# Mutating a minibinder against ribosomal protein eL14

The target was eL14, a protein of the large ribosomal subunit of Sulfolobus acidocaldarius.

Target sequence: MPAIEIGRICVKTRGREAGKKCVIVDIIDSNFVLVTGPKEINGVKRRRVNILHIEPTDKKVEINKGATDQEVKQAIEQSGLTDFIKEAVKPKIPVI

Starting sequence of the 63-residue minibinder: DHMSAYEVWDYLEDLTIDIYFEHGGIYVSNYTVYNLALNEIRKRAKSEKDFNFYKRILNMQYQ

The two are predicted to dock like this:
């Protein structure tokens, strides 16, 4: 199973953005992480989200803790993962 | 005017990240963020029914 860690690309599973990808930019605690799409790439805003509401993918980018959206964008581009981030995954049953 | 569950979810994600950074980031507990969010929901709610709906969605974000 891929690890929940800084730089991990995840799929959001709740809310209007369910199925969209995001990058973990900070580990807040055992329950919450900070994520971003960033908005410029796939419309996903920088958010504080429950770890239970994301699913990690096998892909990651190299960023430092607390990376800005622009730094995340650059890391995605350098890794060649822009299209991967833009490609939405069909969510499980959409629930709030 | 009623917000859908999705609109409330998105509003609460905006609200809680703002609270998080305004109150010290990593130094603020999840409990403090939750209670400050409840205070904001109380100000926004137009009725007790409204408040309970917003609170239900906030609780779902913590579960």
């Amino acid at each position: 199973m891929p690890a929940i860690e800084i730089g991990r690309i995840c799929v959001k599973t709740r809310g209007r953005e369910a199925g969209k990808k995001c990058v973990i930019v900070d580990i807040i605690d055992s329950n919450f992480v900070l994520v971003t799409g960033p908005k410029e790439i796939n419309g996903v805003k920088r958010r504080r989200v429950n770890i239970l509401h994301i699913e990690p993918t096998d892909k990651k980018v190299e960023i430092n803790k607390g990376a800005t959206d622009q730094e995340v964008k650059q890391a995605i581009e350098q890794s060649g993962l822009t299209d991967f981030i833009k490609e939405a995954v069909k969510p499980k049953i959409p629930v709030i | 005017d009623h917000m859908s569950a999705y609109e409330v979810w998105d509003y609460l994600e905006d609200l809680t990240i703002d609270i998080y950074f305004e109150h010290g980031g990593i130094y603020v507990s999840n409990y403090t963020v939750y209670n400050l969010a409840l205070n904001e929901i109380r100000k926004r709610a137009k009725s007790e029914k409204d408040f309970n709906f917003y609170k239900r969605i906030l609780n779902m974000q913590y579960q």

The site on eL14 spanned strands and loops and was rich in basic residues, including K12, R14, R16, K45, R47 and R48. It also offered nonpolar surface at I28, F32, L34, V95 and I96, and polar groups at D29, N50 and H53. None of these binders was made or assayed, and all structures and effects on binding are predictions. Each mutant was built from the best design at that point, called the parent sequence, and mutated positions always belong to the binder.

1. W to T at position 9 was predicted to weaken binding greatly. In the parent sequence, this helix 1 tryptophan lay against target R14, G15, H53 and I96. With threonine, the binder could not be placed reliably. The small side chain probably could not replace a broad ring that bridged several target loops, and W9 was retained.

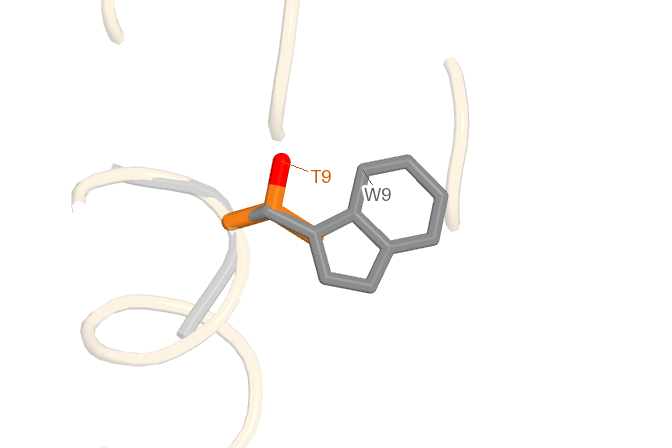
W to T at position 9, with the old binder overlaid on the new pose; close-ups show the old side chain in gray, the new one in orange and target residues, where drawn, in blue. Here and below, any dashes link polar atoms that lie close in one sampled model; only those that persist from model to model count as bonds in the text.

2. With I to V at position 17 and Q to M at position 61, predicted affinity increased. V17 in helix 1 touched target R47 and R48 as isoleucine had, and M61 in helix 3 kept the backbone hydrogen bond to target N50. These unchanged contacts did not explain the gain, and neither mutation could be credited alone. Both entered the parent sequence.

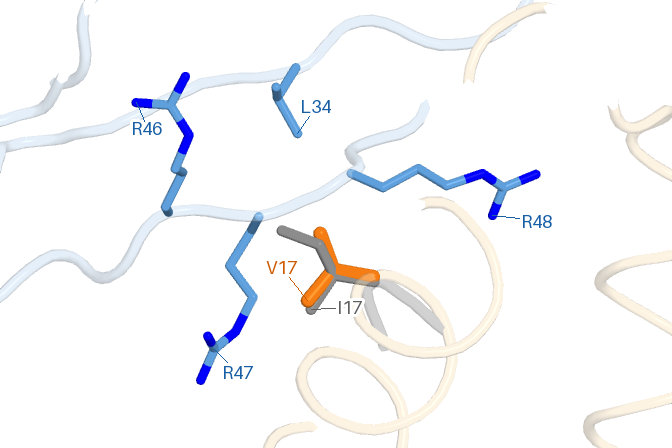
I to V at position 17, with target L34, R46, R47 and R48.

3. Y to M at position 62 was expected to reduce affinity sharply. Methionine still rested on target F32 but lacked the tyrosine's hydrogen bond to target R48. A salt bridge from binder D10 to target R47 and a backbone hydrogen bond from binder M60 to target H53 appeared without compensating. Loss of the hydroxyl, the ring or both could have been responsible, and Y62 stayed.

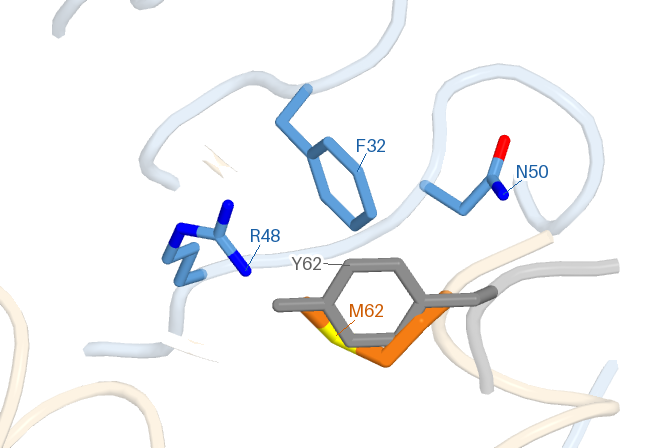
Y to M at position 62, with target F32, R48 and N50.

4. The mutant combining V to K at position 17 with Q to H at position 63 showed a large decrease in predicted affinity. V17 had sat against target R47 and R48, while the terminal Q63 only grazed target N50, L52 and H53. No dependable binding mode remained. Repulsion between lysine and the arginines was a plausible cause, although it was not isolated. Neither mutation was kept.

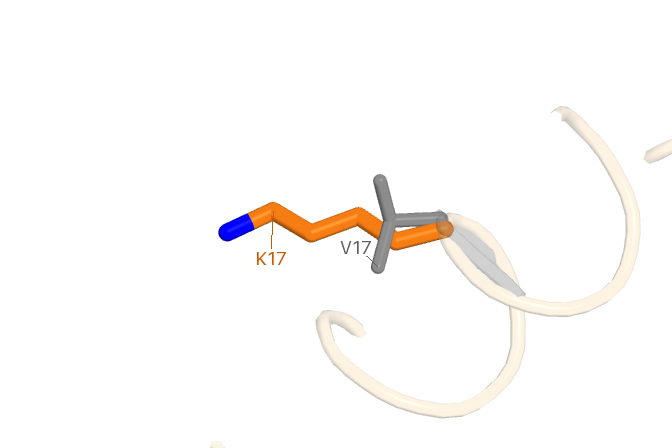
V to K at position 17, with the old binder superimposed on the new pose.

5. Y to R at position 20 and F to V at position 21 greatly reduced predicted binding. Y20 had covered target I28 and R48, and F21 had met target L34, whereas the mutant's placement was uncertain. Adding positive charge near R48 and shrinking a hydrophobic side chain could each have hurt. Both helix 1 aromatics were retained.

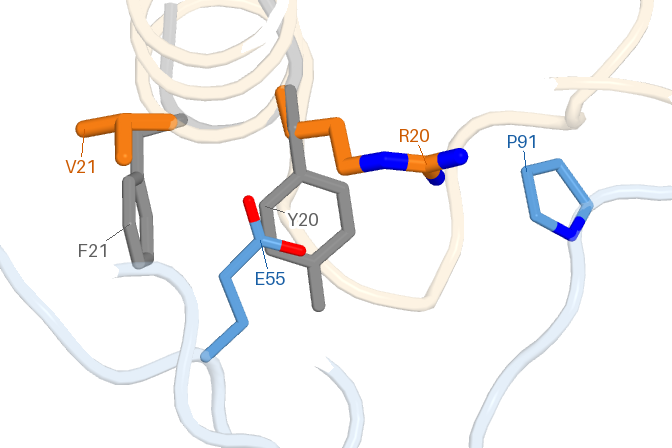
Y to R at position 20 and F to V at position 21, with the old binder overlaid on the new pose and target E55 and P91 drawn.

6. Y to D at position 6, together with V to D at position 17, was predicted to weaken binding severely. The parent sequence had set Y6 against target G15, R16 and I96, and V17 against target R47 and R48. The mutant gave no convincing complex and was dropped. Although the site was basic, these positions may have needed to cover the nonpolar parts of the arginines, where burying a carboxylate would be costly.

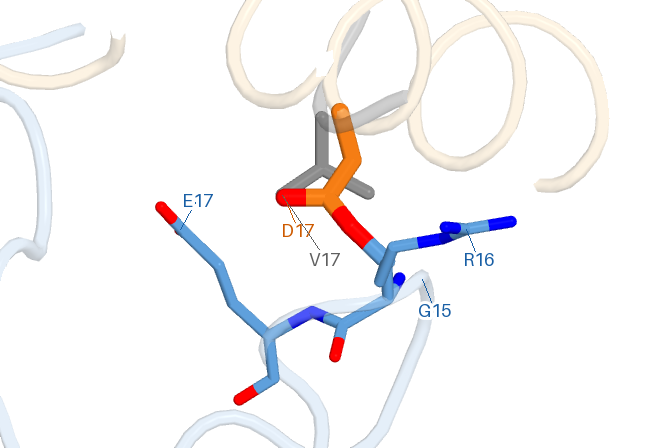
V to D at position 17, with the old binder overlaid on the new pose and target G15, R16 and E17 drawn.

7. V to S at position 17 probably decreased predicted affinity. Serine exchanged valine's packing against target R47 and R48 for a hydrogen bond to the R48 backbone. Elsewhere, binder Y6 gained contact with target I93 and a hydrogen bond to the P94 backbone, and binder D10 reached target R16. The lost packing may have outweighed these additions, and the parent sequence was unchanged.

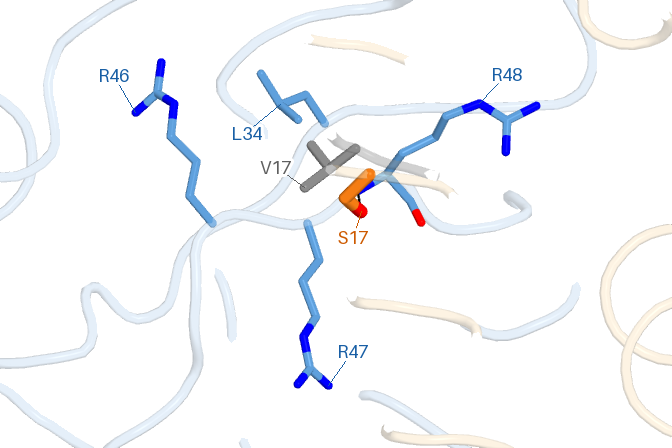
V to S at position 17, with target L34, R46, R47 and R48.

8. Y to I at position 6 and V to I at position 33 were expected to enhance affinity slightly. I6 kept contact with target R16 but not with G15 or I96, and I33 in helix 2 leaned on target R48 as valine had. The extra carbon at position 33 might have improved the fit, but the contacts did not show which mutation helped. Both were carried forward.

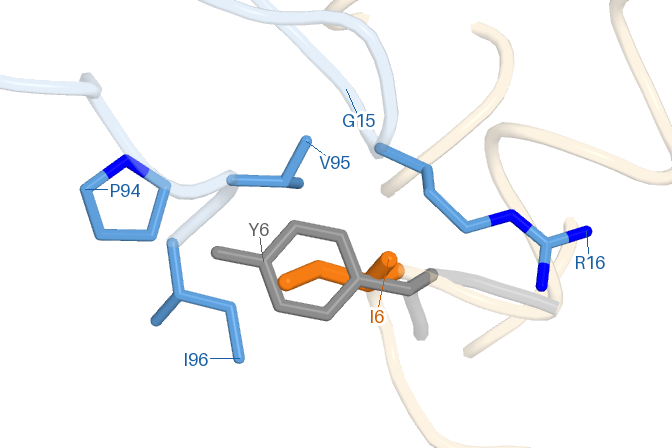
Y to I at position 6, with target G15, R16, P94, V95 and I96.

9. After T to H at position 16 and N to M at position 30, predicted binding was greatly reduced. T16 had only brushed target R48, but N30 in helix 2 had hydrogen-bonded to target D29 and R48 while touching F32. The binder adopted a different pose in which neither new residue held a stable contact. Its richer interactions made N30 the likelier source of the loss, and the pair was discarded.

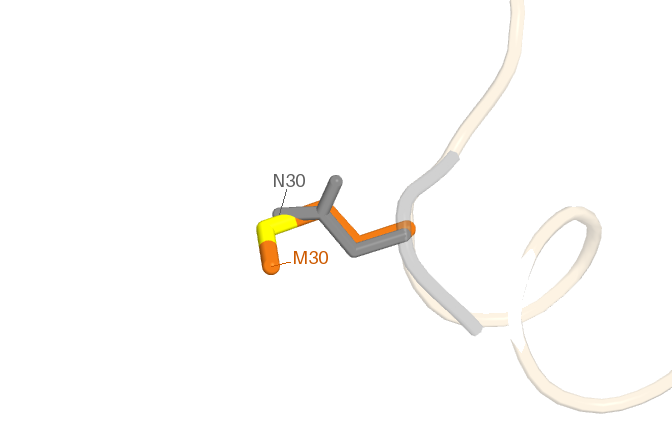
N to M at position 30, with the old binder superimposed on the new pose.

10. I to Y at position 6 with M to W at position 61 produced a steep decrease in predicted affinity. I6 had touched target R16, and M61 had made a backbone hydrogen bond to target N50; the mutant had no well-defined placement. Because earlier parent sequences had accommodated Y6, suspicion fell on the bulky tryptophan, though it was not tried alone. I6 and M61 remained.

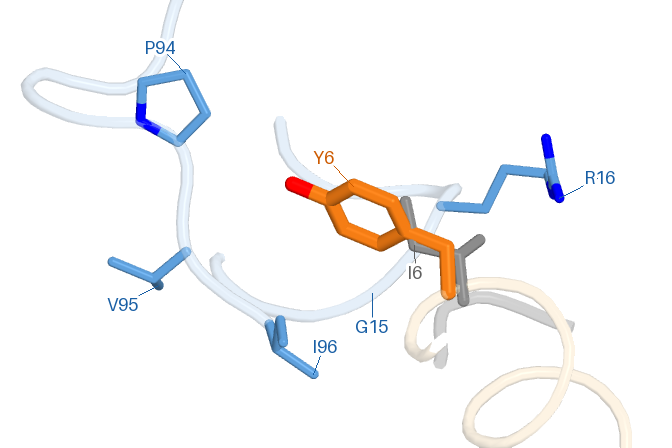
I to Y at position 6, with target G15, R16, P94, V95 and I96.

11. I to W at position 6 and M to V at position 60 were predicted to weaken binding substantially. W6 left target R16 and only skimmed P94 and V95, while V60 preserved the contact with target I96. The backbone hydrogen bond of binder Q63 moved from target H53 to N50, and binder E13 gained one to target R47. These shifts suggested a less favorable seating, to which either mutation could have contributed. Neither was adopted.

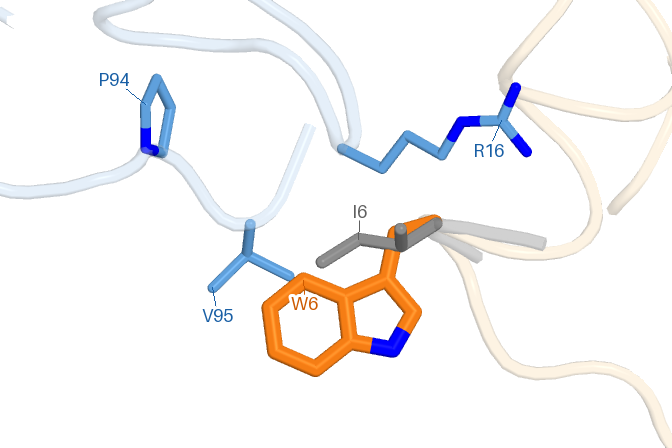
I to W at position 6, with target R16, P94 and V95.

12. N to M at position 30, this time alone, was expected to reduce affinity greatly. The pose changed again, and position 30 lost its hydrogen bonds to target D29 and R48 and its contact with F32. This mutation was therefore damaging even without H16. The likely reason was that an amide can both donate and accept hydrogen bonds, suiting an aspartate and an arginine in a way methionine cannot. N30 was kept.

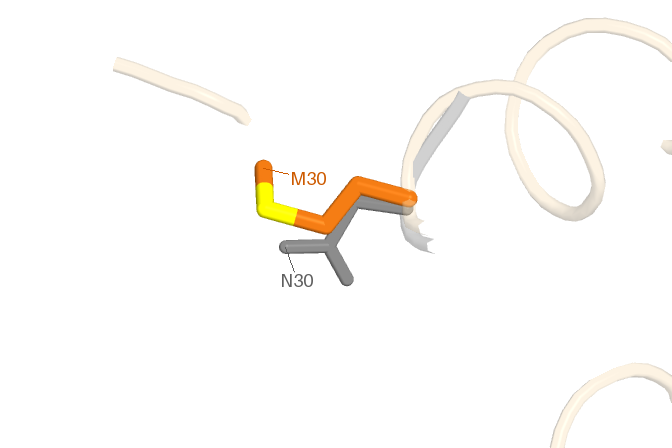
N to M at position 30 as a single mutation, with the old binder overlaid on the new pose.

13. With Y to F at position 62, predicted affinity decreased. The ring still met target F32, but the hydrogen bond to target R48 disappeared. So did the salt bridge from binder D10 to target R16 and the backbone hydrogen bond from binder Q63 to target H53. Since phenylalanine and methionine both preserved the F32 contact and both fell short, the hydroxyl appeared to matter. Y62 stayed in place.

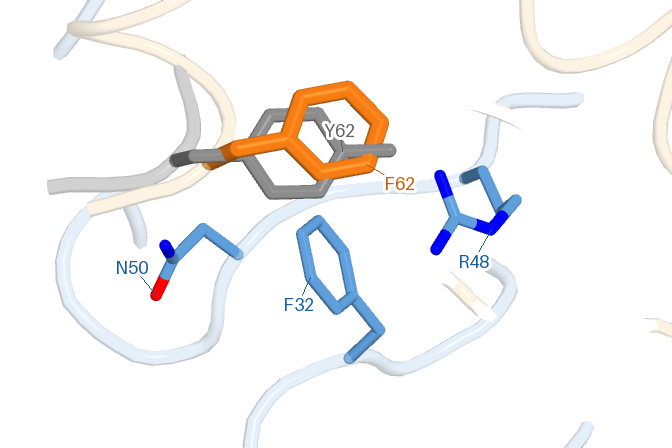
Y to F at position 62, with target F32, R48 and N50.

14. V to T at position 17 was predicted to strengthen binding. Threonine maintained valine's contact with target R47 and added a hydrogen bond to the R48 backbone, while binder D10 gained a backbone hydrogen bond to target R47. Serine had made the same bond to R48 without the packing, so threonine's advantage seemed to lie in supplying a methyl and a hydroxyl together. T17 joined the parent sequence.

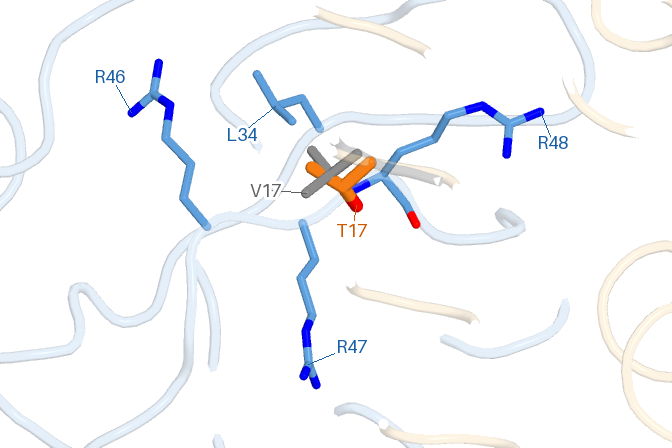
V to T at position 17, with target L34, R46, R47 and R48.

15. E to S at position 22 and H to Y at position 23 left predicted binding essentially unchanged. Neither helix 1 position engaged the target consistently before or after mutation, which probably explained the tolerance. Binder D10 lost its packing against target R16 at no evident net cost. The mutations were not carried forward.

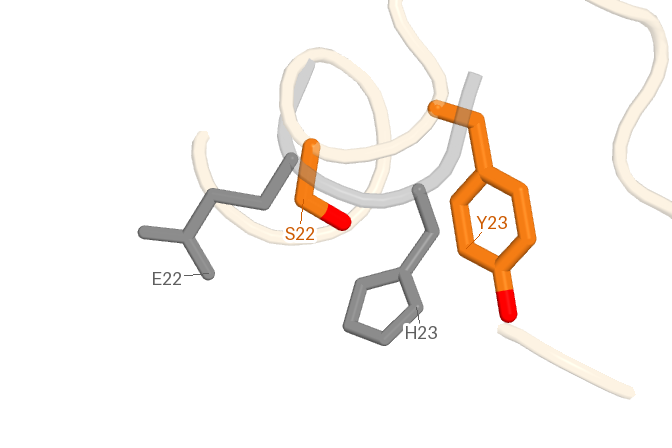
E to S at position 22 and H to Y at position 23.

The best design overall was mutant 14, whose predicted binding was greatly improved over the start and whose interface was modelled with confidence. It carried Y to I at position 6, I to T at position 17, V to I at position 33 and Q to M at position 61.

Final sequence: DHMSAIEVWDYLEDLTTDIYFEHGGIYVSNYTIYNLALNEIRKRAKSEKDFNFYKRILNMMYQ

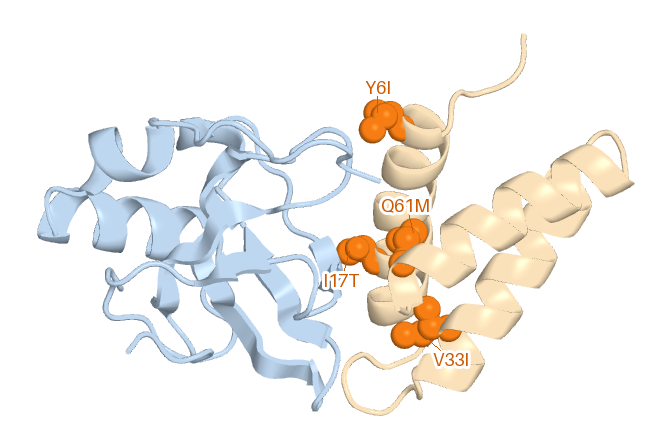
The final complex, with the target in pale blue, the binder in pale orange and side chains that differ from the start as orange spheres.

The predictions favored a binder that surrounded target R48 with both packing and hydrogen bonds. Single mutants supported an amide at position 30, a tyrosine at 62 and a small, branched, hydroxyl-bearing side chain at 17, as well as a large aromatic at 9 against the target's loops. Paired mutations gave less direct support for aromatics at 20 and 21, isoleucines at 6 and 33, and methionines at 60 and 61. In the final model, binder D10, E13 and D14 formed salt bridges with the patch of target K12, R16, K45 and R47, although these acids were never varied.

The predictions disfavored shrinking binder W9 or removing the hydrogen-bonding groups of N30 and Y62. With less certainty about the individual cause, they also argued against either charge at position 17, aspartate at 6, and tryptophan at 6 or 61.